The target is a bacterial protein of the metallopeptidase family, or possibly one domain of it. The site in question combines an exposed loop, where hydrophobic residues sit beside an aspartate, with neighboring helices rich in glutamate.

Target sequence: MNRTGFEKLVDQAIRELPREFRKKLSNVVVMVEASPSDELLDELEVPPGDTLFGLYEGTPLTERGFESPLYPDRIRIFQDPIEEECENEDEIKEEIKTTIVHEVAHFFGLDDDYLETLGY

The binder is a nanobody, with three variable loops called CDR1, CDR2 and CDR3.

Starting sequence: QVQLVESGGGMVQPGGSLRLSCAASGFTISRLTLSWVRRAPGKGPEWVSTIRSKKGTANYADSVKGRFTISRDNAKNTLYLQMNSLKPEDTALYYCAARTPYSVNLHWGQGTQVTVSS

The two are predicted to dock like this:
């Protein structure tokens, strides 16, 4: 789909997340990109023939003391990999939700077992 | 405990076939991207094949295209590699690996040896 249509699905996916995840996104910029670059995948040691659906990027507080970060955290959502794994818009929206939940959970140390109880 | 255990290796003559298995325990493979990687004697790792989680899209190294087939059985929590038309250059220790599309961390098995010789 076009970028604008995909971004609308991202907005819908965020609104459908459990409240605790929506709260963690209040100061996070959610960005859509076409795909991860080969350079990014190599840097992250992602195997050939594989890809990423999303990536959480944040500045650890220890790097900035008690002052506010210079810029907000962001989640990069990769449109093409997600669409390649899905057959319709409902599946795309559900994959966006799962992607965001997992990226937030990994960054904030939430338990994978807890995510399974929520269906993610 | 998260484990990946490879099996099915052995000795085979050129032109022969083998089927490798990789059984997962302690986690479910249904949402994971799974890969086979091999190490020939005295060489570094070489990616062989990857299969994605949902649609099962498979990718292969040029050296094995048309001869090897990657597959998964989510009900048995197992990854497979069917190797046909084996050549001496396919001799290697074969590892399976697992990763989610949401994390860069790889989980590796211990490997199973494949030896192709007359």
């Amino acid at each position: 789909m076009n970028r604008t249509g995909f971004e609308k699905l991202v907005d819908q996916a965020i609104r459908e997340l459990p409240r605790e995840f929506r709260k963690k996104l209040s100061n996070v910029v959610v960005m859509v990109e076409a795909s991860p670059s080969d350079e990014l995948l190599d840097e992250l040691e992602v195997p050939p023939g594989d890809t990423l659906f999303g990536l959480y990027e944040g500045t650890p507080l220890t790097e900035r003391g008690f002052e506010s970060p210079l810029y907000p955290d962001r989640i990069r959502i990769f449109q093409d990999p997600i669409e390649e794994e899905c057959e319709n818009e409902d599946e795309i929206k559900e994959e966006i939700k799962t992607t965001i939940v997992h990226e937030v959970a990994h960054f904030f140390g939430l338990d994978d077992d807890y995510l399974e109880t929520l269906g993610y | 405990q998260v484990q990946l255990v490879e099996s099915g290796g052995g000795m085979v003559q050129p032109g022969g076939s083998l089927r490798l298995s990789c059984a997962a325990s302690g986690f479910t493979i249904s949402r994971l991207t799974l890969s086979w990687v091999r190490r020939a004697p005295g060489k570094g790792p070489e990616w062989v094949s990857t299969i994605r989680s949902k649609k099962g899209t498979a990718n292969y190294a040029d050296s094995v295209k048309g001869r090897f087939t990657i597959s998964r059985d989510n009900a048995k929590n197992t990854l497979y590699l069917q190797m046909n038309s084996l050549k001496p250059e396919d001799t290697a220790l074969y590892y399976c690996a697992a990763r989610t599309p949401y994390s860069v961390n790889l989980h590796w098995g211990q490997g199973t040896q494949v030896t192709v010789s007359s």

All the structures and binding effects described here come from a predictive model, not from experiments. Residues are numbered sequentially along each chain, without an antibody numbering scheme. Each step mutates the nanobody, starting from the best design so far, and is judged against that design.

## Step 1: S53G + P101M

S53 in CDR2 only grazes the target's E85. P101 in CDR3 rests against target F53, and their backbones share a hydrogen bond.

The predicted effect is positive, and both mutations are kept. M101 preserves the F53 contacts and also reaches E85, which G53 still just brushes. Elsewhere, the binder's V104 gains contact with target V46 and L52, while its K55 loses some of its hold on E84 and E85. Extra flexibility may help the loops settle, though neither mutation can be credited alone.

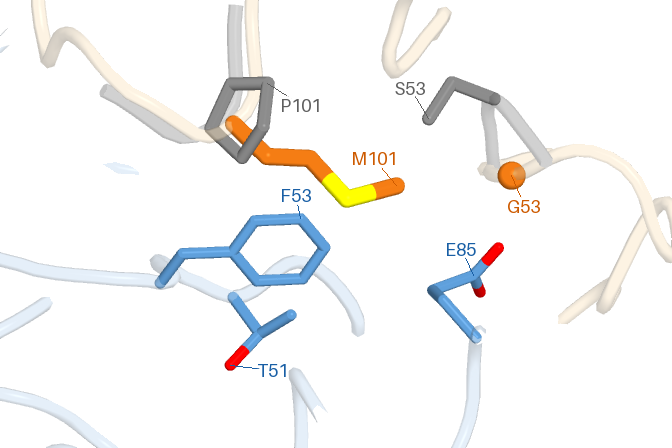
S53G + P101M, with old side chains in gray, new ones in orange, and target residues T51, F53 and E85 in blue. Dashes in these pictures mark polar contacts in a single prediction; the text counts only contacts that most of the models share.

## Step 2: S103N

S103 in CDR3 makes only glancing contact with the target's L52, E103 and H106.

Predicted binding is essentially unchanged, so serine stays. Asparagine skims the same residues, which suggests that neither small polar side chain contributes much here.

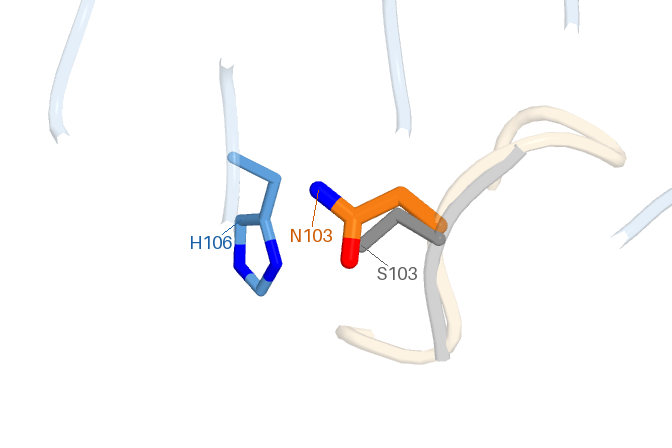
S103N beside the target's H106.

## Step 3: V104Y

V104 in CDR3 nestles against a hydrophobic patch formed by target L44, V46 and L52.

The variant is predicted to bind more weakly and is dropped. Tyrosine leaves the patch and lies against target H106 instead. Its ring is probably too large for the spot that the compact valine fills.

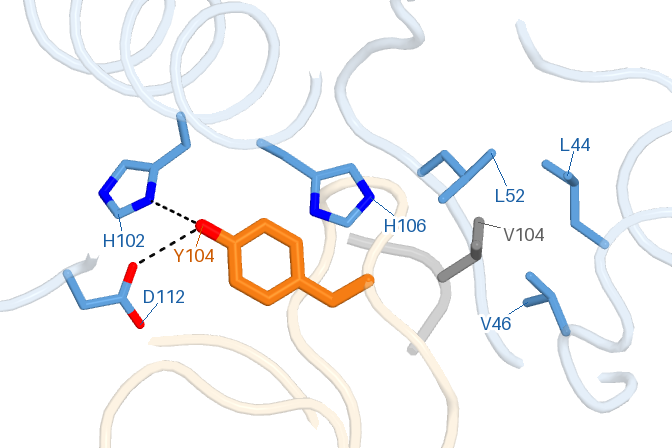
V104Y with target residues L44, V46, L52 and H106.

## Step 4: R99K

R99 in CDR3 forms a salt bridge with the target's D50, leans on V46 and hydrogen-bonds to the backbone of T51.

This mutation is expected to enhance affinity, and it is carried forward. Lysine retains those interactions and also packs against D50. The binder's L106 now meets target P47, although its N59 loses a hydrogen bond to the backbone of G49. A slimmer side chain with the same charge may fit the target loop more snugly.

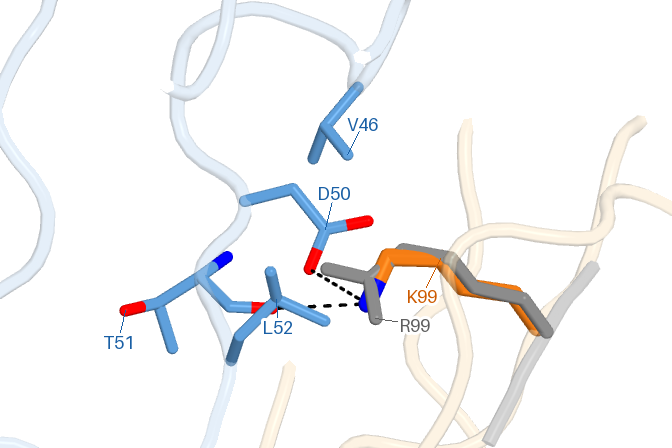
R99K among the target's V46, D50, T51 and L52.

## Step 5: T57N

In the best design so far, T57 in CDR2 makes a hydrogen bond to target E84.

The two versions are about level by the score, and threonine remains. Asparagine makes the same bond, so either hydrogen-bond donor seems to satisfy this glutamate.

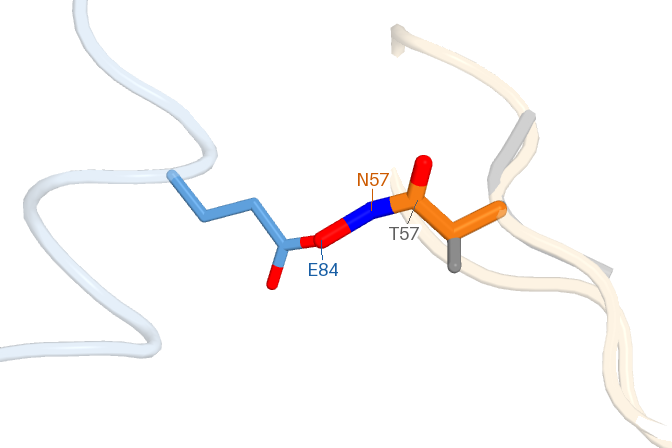
T57N next to the target's E84.

## Step 6: Y102T

Y102 in CDR3 lies against the target's F53, E95, T98, T99 and H102, and hydrogen-bonds to E95.

The change is computed to be strongly unfavorable, and tyrosine is retained. Threonine reaches only F53 and T99. The binder's M101 picks up target T51, while its T50 slips off D50. Although threonine also has a hydroxyl, it apparently cannot replace the length and broad surface of the aromatic side chain.

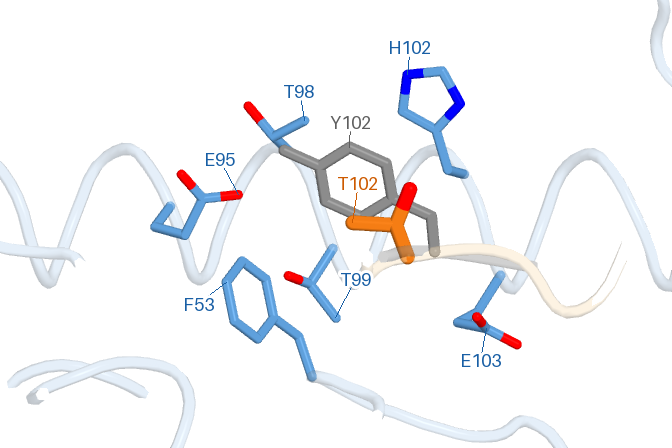
Y102T with target residues F53, E95, T98, T99 and H102.

## Step 7: S35F + K99R

S35 in CDR1 sits at the edge of target P47. K99 holds the salt bridge to target D50, along with contacts to V46 and T51.

The pair is far inferior by the score and is discarded. The model finds no reliable placement for this nanobody, so its contacts cannot be read. Since earlier designs accommodate arginine at 99, crowding by the phenylalanine is the likelier cause, but S35F is not tested alone.

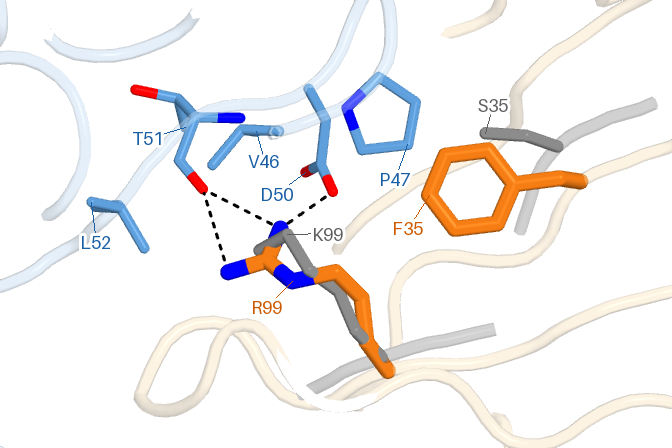
S35F + K99R near the target's V46, P47 and D50.

## Step 8: R52K

R52 in CDR2 hydrogen-bonds to the backbone of target G49, rests on T51 and forms a salt bridge with E84.

The predicted effect is neutral, so arginine stays. Lysine keeps the G49 and T51 contacts but gives up the salt bridge, suggesting that this particular charge pair is dispensable.

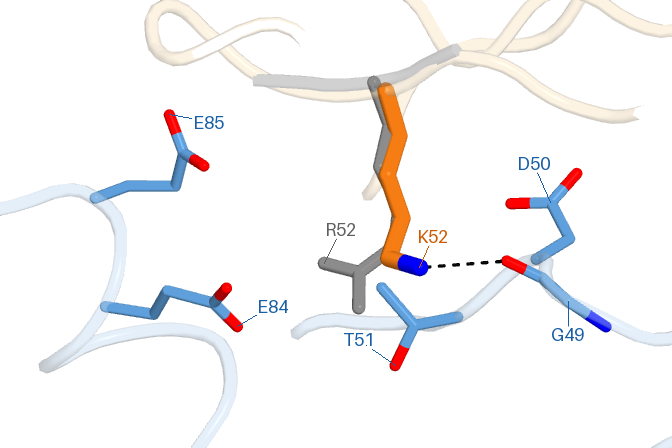
R52K with target residues G49, T51 and E84.

## Step 9: K99Y

The binder's K99 lies along target V46 and D50, pairing with the aspartate's charge and bonding to the T51 backbone.

Tyrosine here is expected to reduce affinity sharply, and it is rejected. The predicted complex becomes too uncertain to interpret. A bulky neutral ring cannot form the salt bridge that lysine and arginine both make, and it may crowd the loop as well.

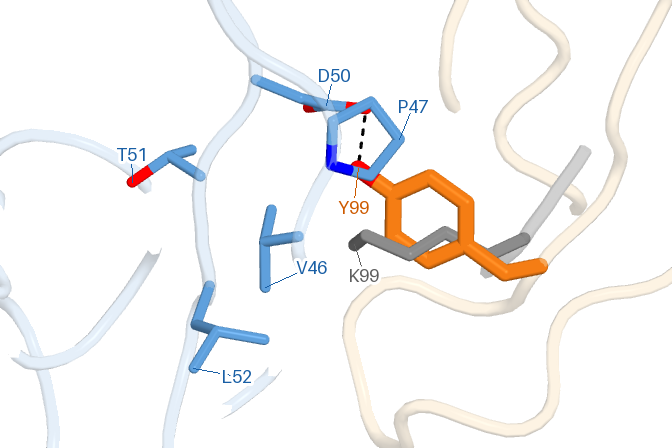
K99Y beside the target's V46, D50 and T51.

## Step 10: T33R + K99Y

Both old residues engage target D50: T33 in CDR1 through packing and a hydrogen bond, and K99 through its salt bridge.

The predicted effect is strongly negative, and neither mutation is kept. Again there is no dependable binding arrangement. K99Y causes a large loss by itself, so this shows only that a new positive charge at 33 does not rescue it.

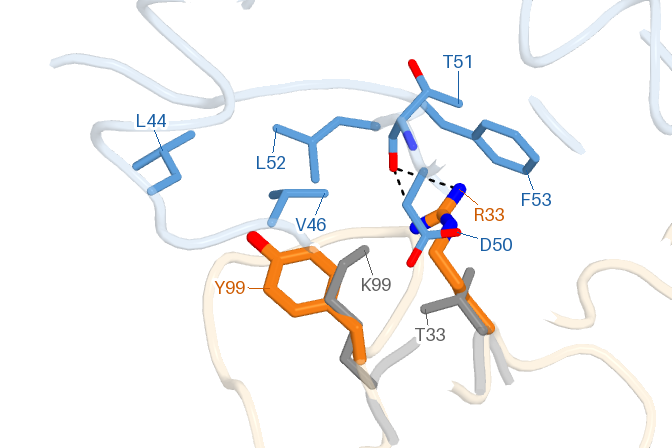
T33R + K99Y with target residues V46, D50, T51 and F53.

## Step 11: T50I + K55S

In CDR2, T50 sits against the target's G49 and D50, while K55 hydrogen-bonds to the backbone of E84.

This variant is predicted to bind much more weakly and is set aside. Its position on the target is unresolved, so contacts cannot explain the loss. Extra bulk against the loop, or less positive charge near the glutamates, could be responsible.

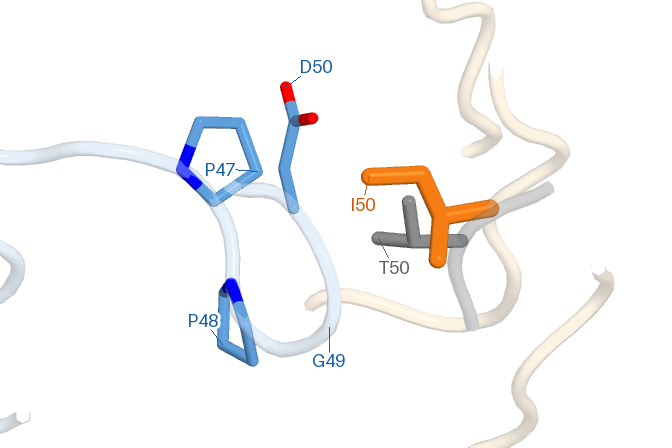
T50I near the target's P47, P48, G49 and D50.

## Step 12: R31N + R52I

R31 in CDR1 has no consistent partner at this stage. R52 spans the target's G49, T51 and E84.

Together the mutations are computed to be highly unfavorable, and both arginines stay. No trustworthy complex emerges. Removing positive charges opposite an acidic surface is a plausible cause, consistent with lysine being tolerated at 52, but the two effects cannot be separated.

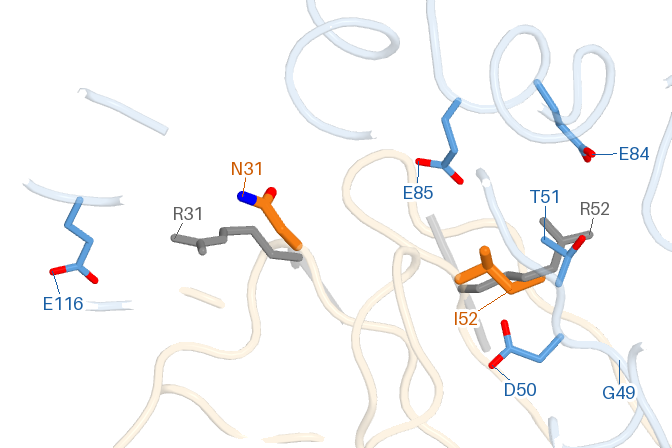
R31N + R52I with target residues G49, T51, E84 and E85.

## Step 13: T33G + K54R

T33 touches and hydrogen-bonds to target D50. K54 in CDR2 has backbone-mediated hydrogen bonds with target E85 and a salt bridge with E91.

The result is predicted to bind more tightly and becomes the best design so far. R54 keeps the lysine's interactions and adds a salt bridge to E87, while G33 all but lets go of D50. The binder's S35 now meets target P47, and its M101 trades contact with E85 for T51. Arginine's broad charged tip may suit the clustered glutamates, and glycine may give the target loop room, but their separate shares are unknown.

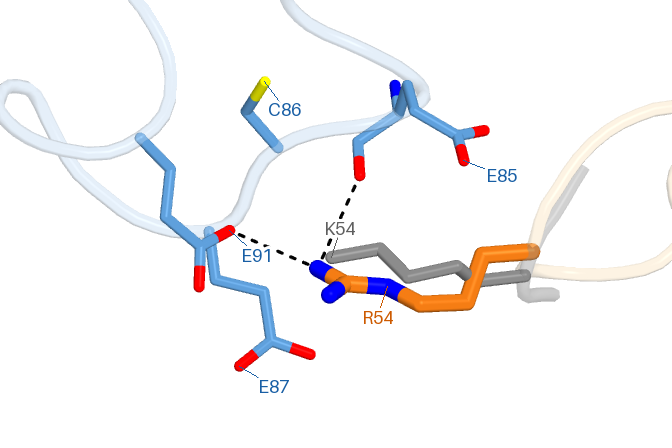
K54R among the target's E85, C86, E87 and E91.

## Step 14: Y102A + L106V

Y102 contacts target F53, T98, T99 and H102 and hydrogen-bonds to E95. L106, further along CDR3, rests on target P47.

By the score this pair is far inferior, and it is dropped. A102 reaches only T99, and V106 merely brushes E45. The binder's R31 gains a salt bridge to E95, but its T57 loses E84 and its V104 loses V46. Lost packing is the likely cause, echoing Y102T, though both shortened side chains may contribute.

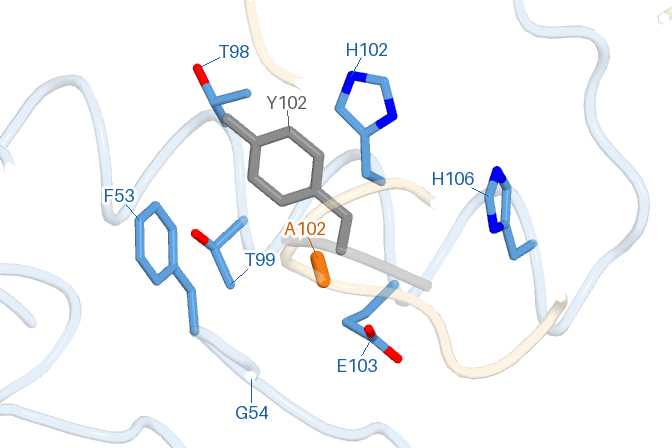
Y102A with target residues F53, T98, T99 and H102.

## Step 15: R31P + Y102L

In the best design so far, R31 forms a salt bridge with target E85. Y102 links target F53 to the helix carrying E95, T98, T99 and H102.

A large reduction in affinity is expected, so neither mutation is adopted. The model cannot place the variant with confidence. Leucine lacks tyrosine's flat ring and hydroxyl, while proline removes a charge and constrains CDR1, and either could matter.

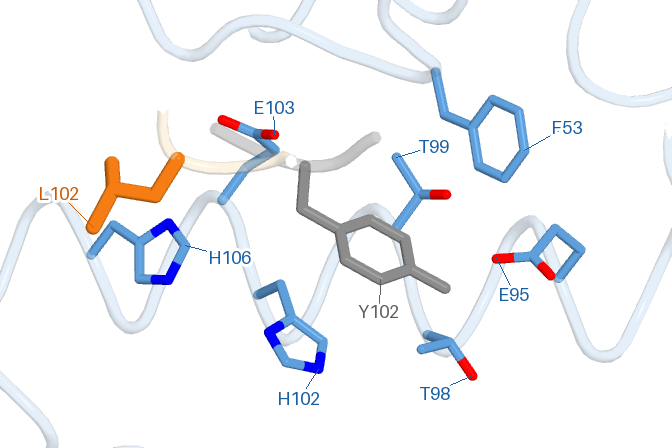
Y102L, laid onto the earlier design's pose, with target residues F53, E95, T98, T99 and H102.

## Step 16: G53T + K55Q

The binder's G53 lightly touches target E85, and its K55 bonds to the backbone of E84.

The computed effect is very unfavorable, and the pair is discarded. The new threonine hydrogen-bonds to E85, and Q55 lies against E84 without the backbone bond. The binder's T57 loses its bond to E84, while its R31 gains a salt bridge to E95. These trades do not readily explain so large a drop. Losing glycine's flexibility or lysine's charge may play a part.

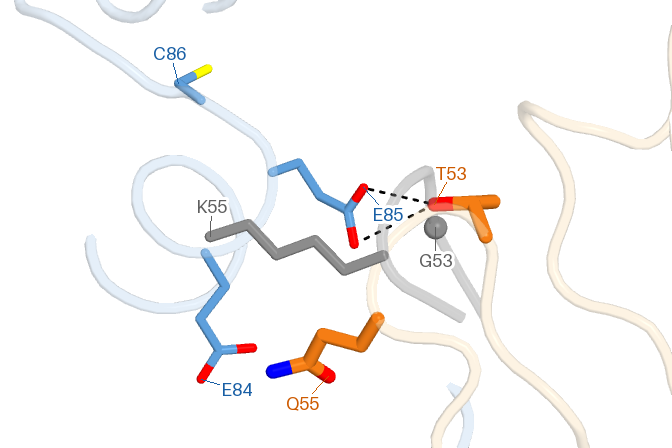
G53T + K55Q beside the target's E84, E85 and C86.

## Step 17: R52N + K99N

R52 and K99 form salt bridges with target E84 and D50 respectively, and each hydrogen-bonds to the backbone of the target loop.

Binding is predicted to be far weaker, so both are retained. The variant has no well-defined position on the target. Asparagine is short and neutral, and probably supplies neither the reach nor the attraction of the residues it replaces.

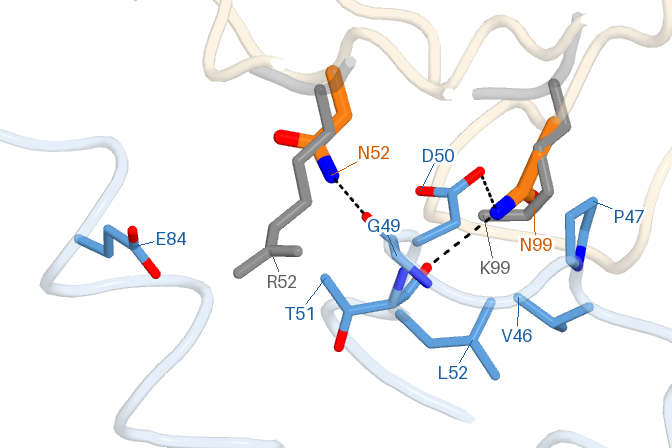
R52N + K99N with target residues G49, D50, T51 and E84.

## Step 18: M101A + Y102K

M101 lies on target T51 and F53, with a backbone hydrogen bond to the latter. Y102 covers F53, T98, T99 and H102 and bonds to E95.

The predicted effect is heavily negative, and the mutations are not kept. The complex is too uncertain to show new contacts. Stripping packing surface from CDR3 likely costs more than an added positive charge can return, even on an acidic target.

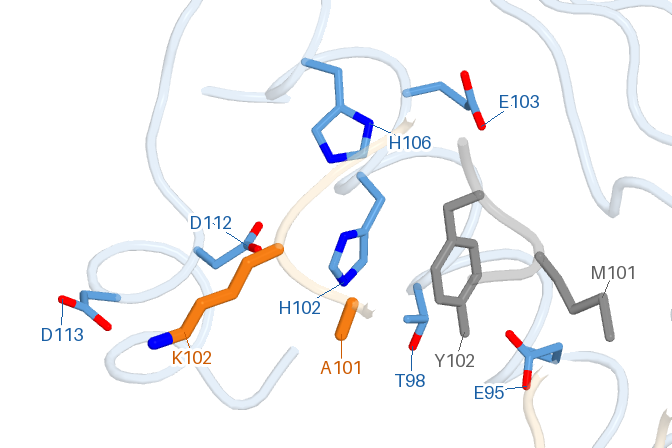
M101A + Y102K, laid onto the earlier design's pose, with target residues E95, T98, H102, E103 and H106.

## What this target wants

The best design overall carries T33G + S53G + K54R + R99K + P101M, from steps 1, 4 and 13. It is far superior to the start by the score, and its interface is predicted with confidence.

Final sequence: QVQLVESGGGMVQPGGSLRLSCAASGFTISRLGLSWVRRAPGKGPEWVSTIRGRKGTANYADSVKGRFTISRDNAKNTLYLQMNSLKPEDTALYYCAAKTMYSVNLHWGQGTQVTVSS

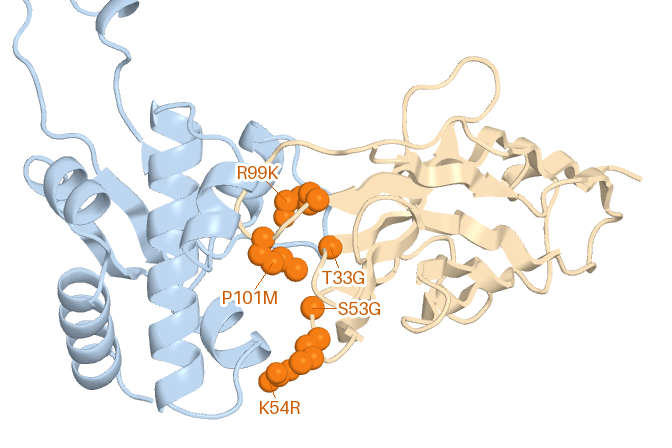
The whole final complex, with the target in pale blue, the binder in pale orange and the side chains that differ from the start as orange spheres.

In CDR3, the predictions favor a close fit. Lysine at 99 pairs with target D50 and does better than arginine. Tyrosine at 102 stretches from target F53 to the adjacent helix, and a compact valine at 104 fills the patch of L44, V46 and L52. M101 and L106 add hydrophobic contact along the target loop, though neither is tested alone.

In CDR2, they favor positive side chains facing the target's glutamates: arginine or lysine at 52, arginine at 54 and lysine at 55. Glycines at binder positions 33 and 53 accompany predicted gains. Apart from the swap at 52, this evidence comes from paired mutations. Binder positions 57 and 103 accept asparagine with little predicted change.

The predictions argue against a bulky ring at 99 or 104, and probably at 35, and against giving up the tyrosine at 102. They also disfavor every tested variant that swaps a positive residue at 31, 52, 55 or 99 for a neutral one.